Side-chain changes in a helical minibinder directed at a periplasmic protein

The site on this periplasmic protein asks a binder to cover two differently shaped surfaces at once: a helix rich in phenylalanine and leucine, and a set of strands where hydrophobic side chains lie among polar ones. The starting design approaches both with four helices.

Target sequence: MFKKVILFFLMGFALLQANSLDKCDNTAVVSNLKEKIPSEIFKNLYELSRLKAQGIDYEDYAKGLKEIAKHDGMVNYTDMIEINSISNFDLNFDSCMATINAALKGEQRKGLWSVVYKVSNINQVKITDITYINGDFQ

Starting binder sequence: MRELLREIAEALARAIEERDLDDADEIVDAAEEVIEELADPDEQQVAAVNFFTMLRYNLGEVGEELFDRWLRRYQ

Co-folded model of the target and the binder:
Amino acid sequence: MFKKVILFFLMGFALLQANSLDKCDNTAVVSNLKEKIPSEIFKNLYELSRLKAQGIDYEDYAKGLKEIAKHDGMVNYTDMIEINSISNFDLNFDSCMATINAALKGEQRKGLWSVVYKVSNINQVKITDITYINGDFQ
Amino acid sequence: MRELLREIAEALARAIEERDLDDADEIVDAAEEVIEELADPDEQQVAAVNFFTMLRYNLGEVGEELFDRWLRRYQ
Repeated sequence: MFKKVILFFLMGFALLQANSLDKCDNTAVVSNLKEKIPSEIFKNLYELSRLKAQGIDYEDYAKGLKEIAKHDGMVNYTDMIEINSISNFDLNFDSCMATINAALKGEQRKGLWSVVYKVSNINQVKITDITYINGDFQ
Repeated sequence: MRELLREIAEALARAIEERDLDDADEIVDAAEEVIEELADPDEQQVAAVNFFTMLRYNLGEVGEELFDRWLRRYQ
């Protein structure tokens, strides 16, 4: 059962010649995705932290980020995230995915995230899942 | 990237059949071996993320188990 399900999928996937992922990686979609990724990364970083156990909710965390950004001359705390690379992939008929290499500006802390997102018929992006893969943020 | 993932899928399917792999850890081990063999070093991590996420979202509970076991090795 377990082995048979996996083999069926792998053989089917290996026979596919689908090439273009244009719905997932056109210029408008990538631009919209880049706008949304930093805030999702900070939400994920909050979940990885021990701040909740210390009684700091996300709103307090975000307020702290805004103060750091203001001190550093940034307009928005999301500017603290530098996206170094995006690798897009067509996950299935309904969803796209991207592997994100990103870092906090001014630090050597970097990480790898996987995001799953949907794209509307007007190229609007909704991130539905984010997973921390590895890096300096454990 | 899609061509690389296709090659990984072919090689993994062959490994599963030839070695009679039926345990999730064995299958994750085999997938990592195949990715290491087929992907250039600078693409191995992205290839693994893409491959296991694809399994996660297309194989229901089976895919979730494979993904979780793979991810635990990095966290």

All structures and changes in binding described here are computational predictions, not experimental observations. Each candidate is made from the current lead, initially the starting design, and is compared with it.

In simulations of the complex, the R2A+E10R+L66V candidate binds far less favorably than the starting design. Originally, binder Arg2 touches target Ala18 and Phe89, Glu10 lies against target Ala14, and Leu66 covers target Phe2 and Ile6. The candidate has no reliable docked arrangement, so its contacts cannot be read. Two side chains shrink and one charge reverses, but their effects cannot be separated.

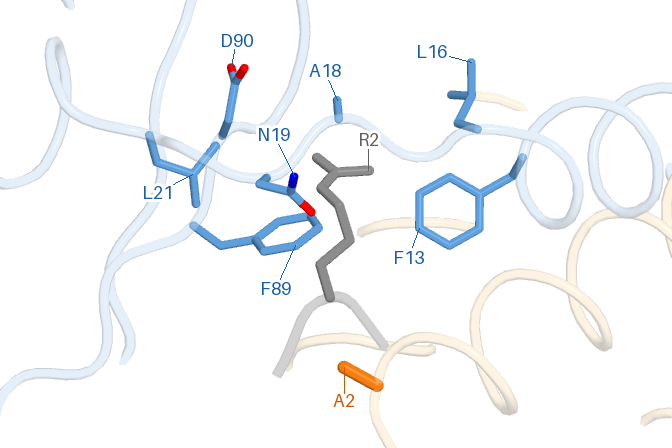
R2A, overlaid on the earlier pose near target Ala18 and Phe89, with the old side chain gray, the new one orange and target residues blue. These views use one predicted model apiece and draw its polar contacts as dashes; the description keeps to bonds found in a majority of the models.

The next candidate carries N50F, and predicted binding rises. Binder Asn50, in helix 3, hydrogen-bonds to target Thr99, whereas phenylalanine rests against target Phe89 and Met97. Burying a ring on this hydrophobic part of the strands plausibly outweighs the lost hydrogen bond and the contacts that helix 1 gives up. This candidate becomes the current lead.

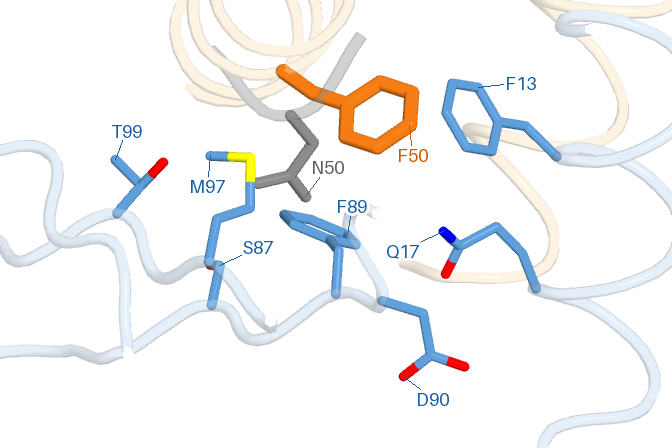
N50F with target Phe89, Met97 and Thr99.

A13V is expected to leave the binder holding the target less tightly. Neither the alanine nor the valine at this helix 1 position makes a persistent target contact, but the binder shifts on the target. Direct contacts do not explain the loss, although β-branched valine generally suits a helix less well than alanine. Ala13 stays.

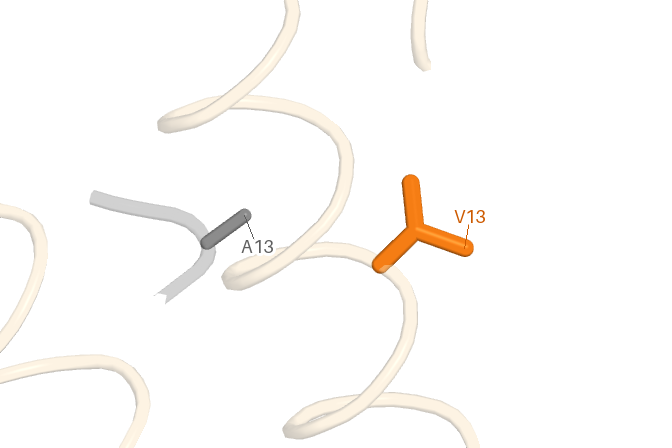
A13V, with the old binder overlaid on the new pose and no target residue close enough to draw.

With A24P swapped in, the design becomes a much stronger binder in the model. Ala24, in binder helix 2, has no lasting target contact in the current lead, while proline meets target Phe2. Helix 1 also gains contacts with target Phe13 and Ala14. Proline is often tolerated near the start of a helix, and here it may both stiffen the backbone and offer its ring to the aromatic side chain. The mutation is carried forward.

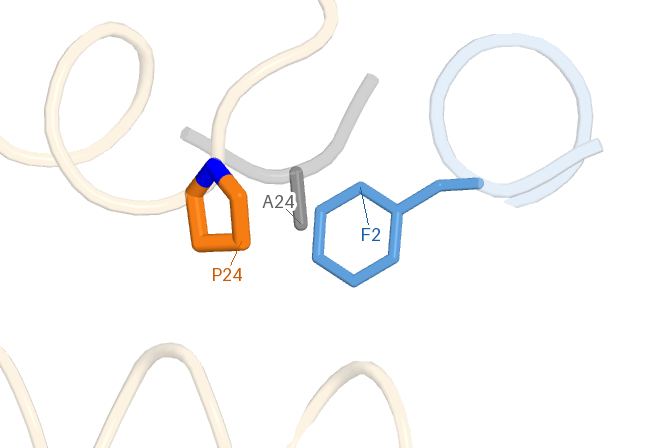
A24P beside target Phe2.

The simulated N58Q candidate binds far less favorably than the current lead. Binder Asn58 in helix 3 lies against target Phe9; glutamine keeps that contact and reaches target Phe93. However, binder Met1 and Arg2 leave target Phe89, and Arg2 loses its salt bridge to target Asp90. The longer amide may displace the binder enough to loosen helix 1. Asn58 is retained.

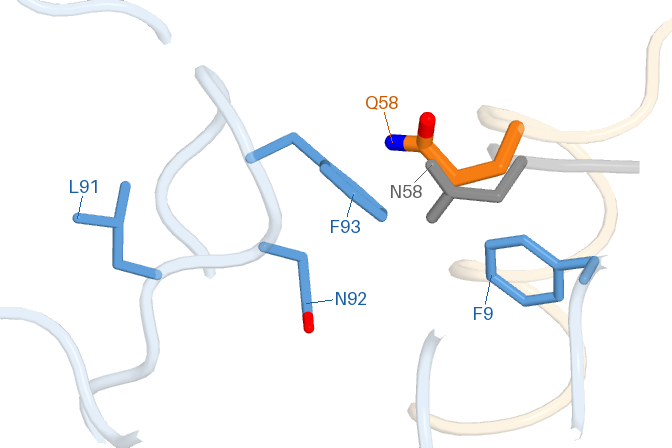
N58Q with target Phe9 and Phe93.

On testing R6E, computed binding holds about steady. Binder Arg6 in helix 1 touches target Ala14, and glutamate touches both Ala14 and Phe13, while binder Glu10 and Met54 lose contact with target Ala14 and Phe89, respectively. Tolerance of a charge reversal suggests that the sign of the charge matters little beside these nonpolar residues. The current lead is unchanged.

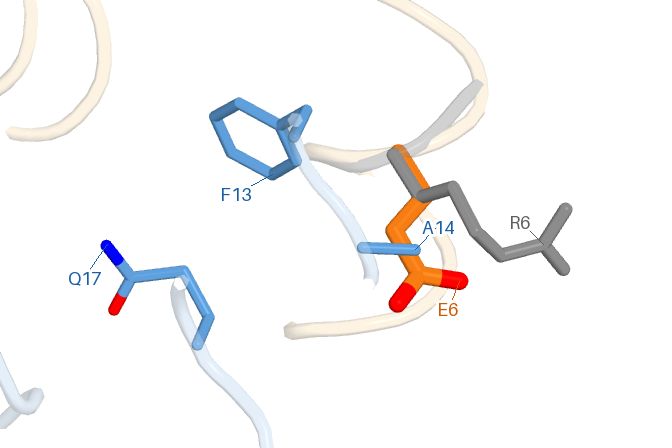
R6E with target Phe13, Ala14 and Gln17.

L71F probably leaves the binder much less tightly bound, according to the model. Leu71 in binder helix 4 sits on target Ile133, and phenylalanine extends to target Thr131 as well. Meanwhile, Thr131 loses its hydrogen bond with binder Arg56 and its contact with binder Phe67. The rigid ring appears to disturb neighbors that already fit this strand, and leucine is kept.

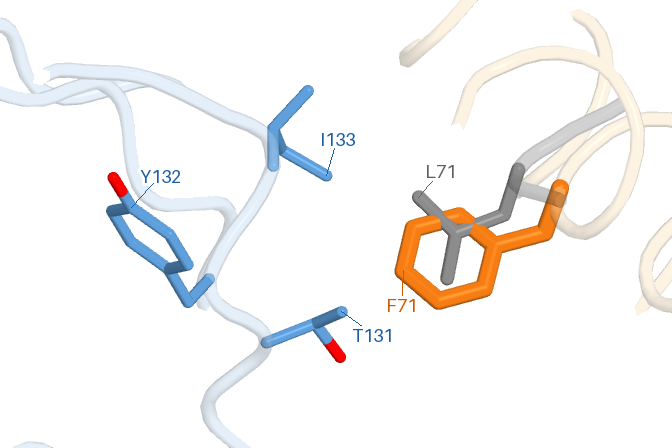
L71F against target Thr131, Tyr132 and Ile133.

Introducing Q45V gives a design predicted to bind much like the current lead. Binder Gln45 in helix 3 leans on target Leu112, which the shorter valine only grazes. That contact seems to contribute little, and the mutation is not adopted.

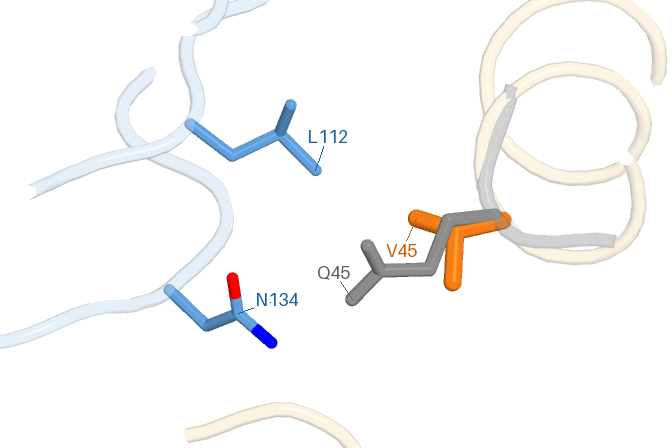
Q45V near target Leu112 and Asn134.

In simulations, Q45E at the same position binds far less favorably. Glutamate trades the Leu112 contact for a hydrogen bond to target Asn134, and binder Met1, Arg2 and Leu5 all come away from target Phe89. Since valine is tolerated, the loss more likely reflects the new charge, which is costly to desolvate, or the accompanying rearrangement than the absence of glutamine. Gln45 remains.

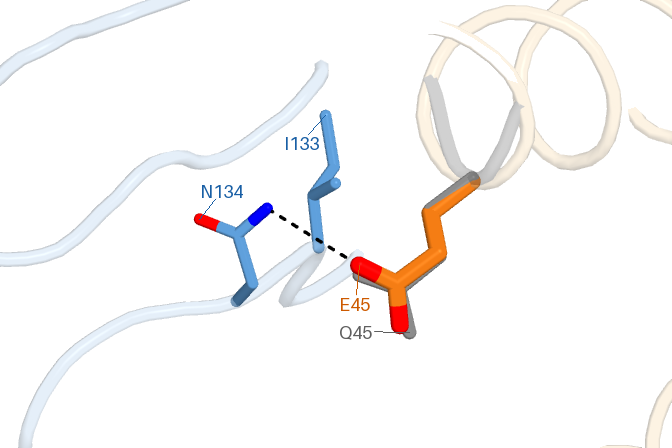
Q45E near target Ile133 and Asn134, with the old binder overlaid on the new pose.

With I16F, modelled binding stays roughly level. Ile16 in binder helix 1 contacts target Lys3 and Leu7; phenylalanine contacts Lys3, Ile6 and Leu10 and adds a backbone hydrogen bond to Lys3. Binder Asp22, however, loses its hydrogen bond to the Lys3 backbone. Either hydrophobic side chain seems to suit the target helix, and the current lead keeps isoleucine.

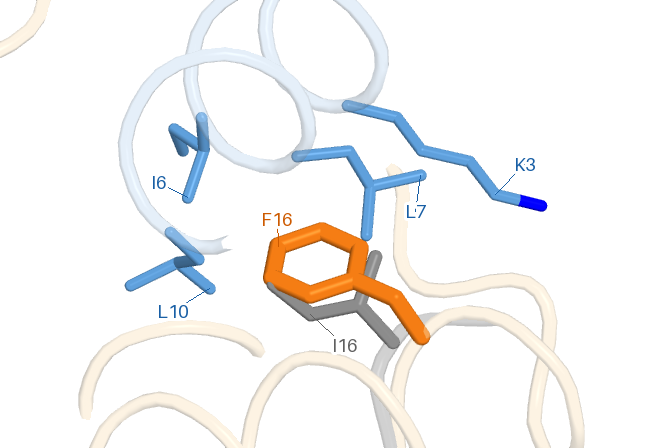
I16F among target Lys3, Ile6, Leu7 and Leu10.

L12A is predicted to leave the binder holding the target far less tightly. Binder Leu12 meets target Leu10, which alanine can scarcely reach, and the start of helix 1 slips off target Phe89. Leucine probably supplies the hydrophobic bulk that seats this helix against the target's, and binder Ala9 moving onto Leu10 does not appear to compensate. The mutation is discarded.

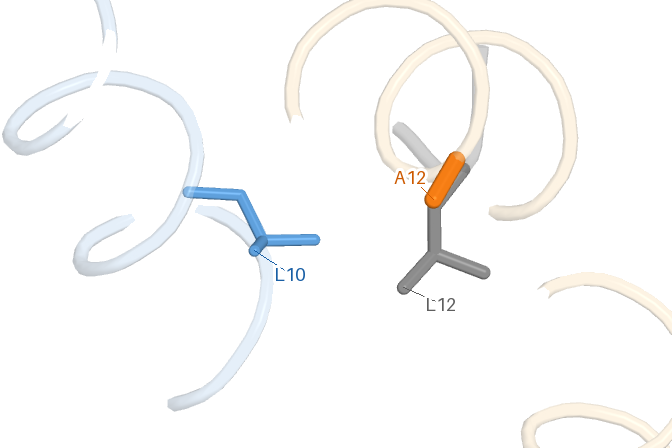
L12A opposite target Leu10.

Swapping in L5M+M54T+Y74S yields a stronger predicted binder. In helix 1, Met5 keeps the contacts of Leu5 with target Phe13 and Phe89 and adds Gln17. In helix 3, Met54 touches target Phe13, Phe89, Leu91 and Met97, whereas the smaller Thr54 touches Phe9 and Phe13. In helix 4, Tyr74 rests on target Asn134, while serine only brushes Ile133 and Asn134. Binder Arg2 and Arg6 also reach target Gln17, and Arg2 hydrogen-bonds to target Ser20. Helix 1 may be settling into a better fit, but no single mutation can be credited. All three enter the current lead.

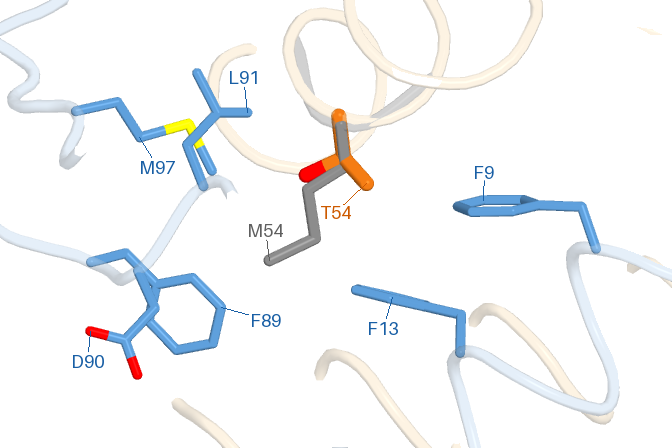
M54T with target Phe9, Phe13, Phe89, Leu91 and Met97.

The V49T candidate binds far less favorably in simulations. Binder Val49 in helix 3 lies between target Thr99 and Ile133; threonine keeps Ile133 but exchanges Thr99 for Thr131. Binder Met5 and Arg6 also lose target Gln17, and Arg2 loses its hydrogen bond to Ser20. The two side chains are nearly the same shape, so the likely cost is a hydroxyl replacing a methyl without finding a hydrogen-bond partner on the target. Valine stays.

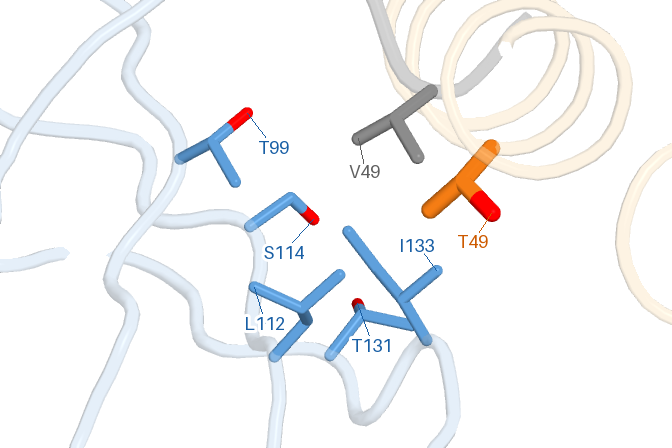
V49T with target Thr99, Thr131 and Ile133.

When L71W is tried, computed binding drops sharply. Unlike binder Leu71, tryptophan holds no stable contact with target Ile133 or any other target residue, and binder Met5 and Arg6 again separate from target Gln17. Together with the phenylalanine result, this suggests that the position accommodates an aliphatic side chain better than a bulky ring. The current lead stands.

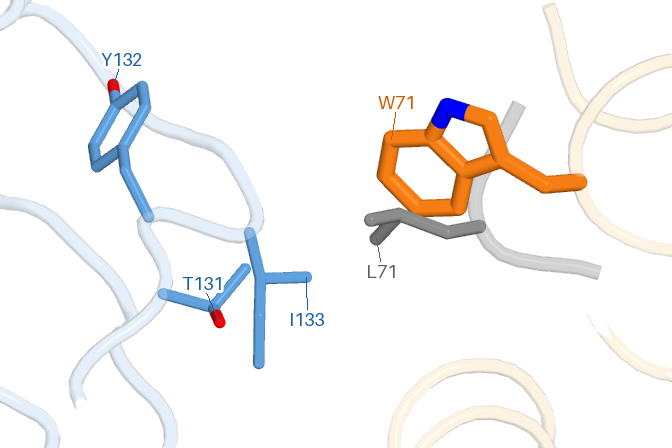
L71W near target Thr131, Tyr132 and Ile133.

E10L+D20E+Y57L is expected to leave the binder much less tightly bound. Binder Leu10 touches target Ala14 just as Glu10 does. In the loop after helix 1, Asp20 forms a salt bridge with target Lys3, which the longer glutamate hardly contacts. Tyr57 in helix 3 spans target Leu91 and Val116, but leucine retains only Val116. Either the lost ion pair or the reduced hydrophobic cover could matter, though neither is isolated. None of these mutations is kept.

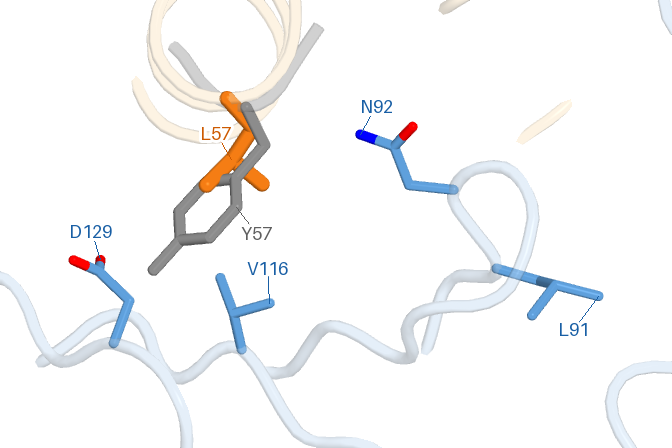
Y57L with target Leu91, Val116 and Asp129.

With E10Y in place, the design is predicted to bind about as well as the current lead. Tyrosine touches target Ala14, as binder Glu10 does, while binder Met5 loses target Gln17 and binder Phe51 loses target Phe13. The ring finds no additional partner, which suggests a permissive position at the rim of the interface. Glu10 is retained.

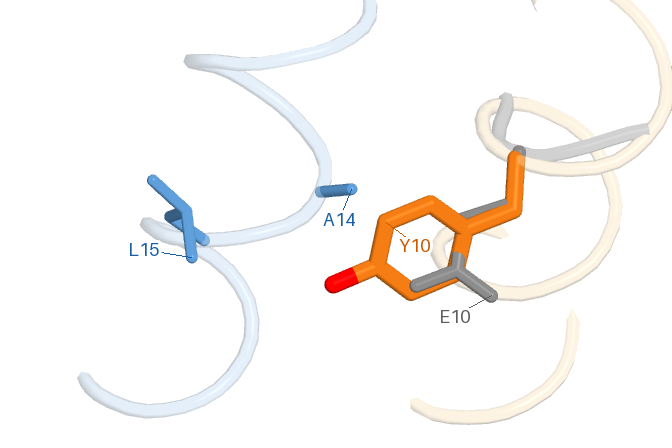
E10Y beside target Ala14 and Leu15.

In simulations, L12P+R56Y+L71Y binds far less favorably than the current lead. Proline removes the contact of binder Leu12 with target Leu10 and, in mid-helix, is likely to distort the backbone. Tyr56 makes no sustained target contact, forfeiting the salt bridge from binder Arg56 to target Asp129 and its hydrogen bond to Thr131. Tyr71 stays on target Ile133, like leucine, and adds a hydrogen bond to the backbone of target Tyr132. The outcome agrees with earlier results at binder positions 12 and 71, but it cannot be apportioned, and the candidate is set aside.

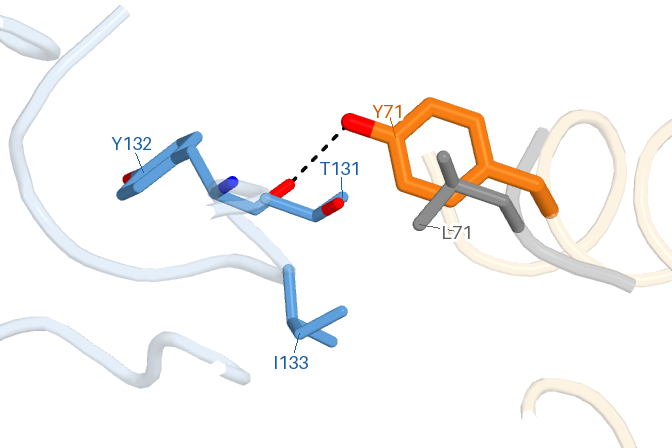
L71Y with target Thr131, Tyr132 and Ile133.

The best design overall carries L5M+A24P+N50F+M54T+Y74S. It is predicted to bind far more favorably than the starting design, through a confidently modelled interface.

Final binder sequence: MRELMREIAEALARAIEERDLDDPDEIVDAAEEVIEELADPDEQQVAAVFFFTTLRYNLGEVGEELFDRWLRRSQ

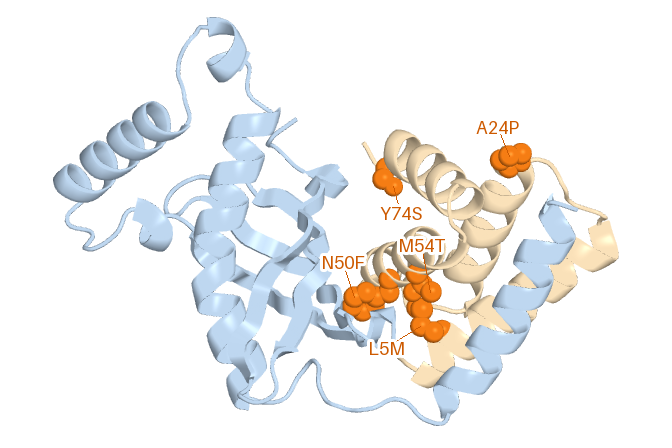
The final complex, with the target pale blue, the binder pale orange and side chains that differ from the start shown as orange spheres.

On the target helix, the predictions favor a leucine-sized hydrophobic side chain at binder position 12 against target Leu10, proline at 24 against target Phe2, alanine over valine at 13, and asparagine over glutamine at 58 beside target Phe9. On the strands, they favor phenylalanine at binder position 50 over target Phe89 and Met97, nonpolar valine at 49 between target Thr99 and Ile133, and leucine at 71 on Ile133. Met5, Thr54 and Ser74 are supported only as a set. The binder's Asp20 and Arg56, paired with target Lys3 and Asp129, and its Tyr57 over target Leu91 and Val116 seem worth preserving, although each is changed only alongside other mutations.

Binder positions 6, 10 and 16 tolerate the single mutations tried, and 45 accepts valine. The predictions argue against a negative charge at 45, a hydroxyl at 49, truncation at 12 and aromatic rings at 71. A new local contact is no guarantee of better predicted binding, particularly when helix 1 loosens or existing polar contacts give way.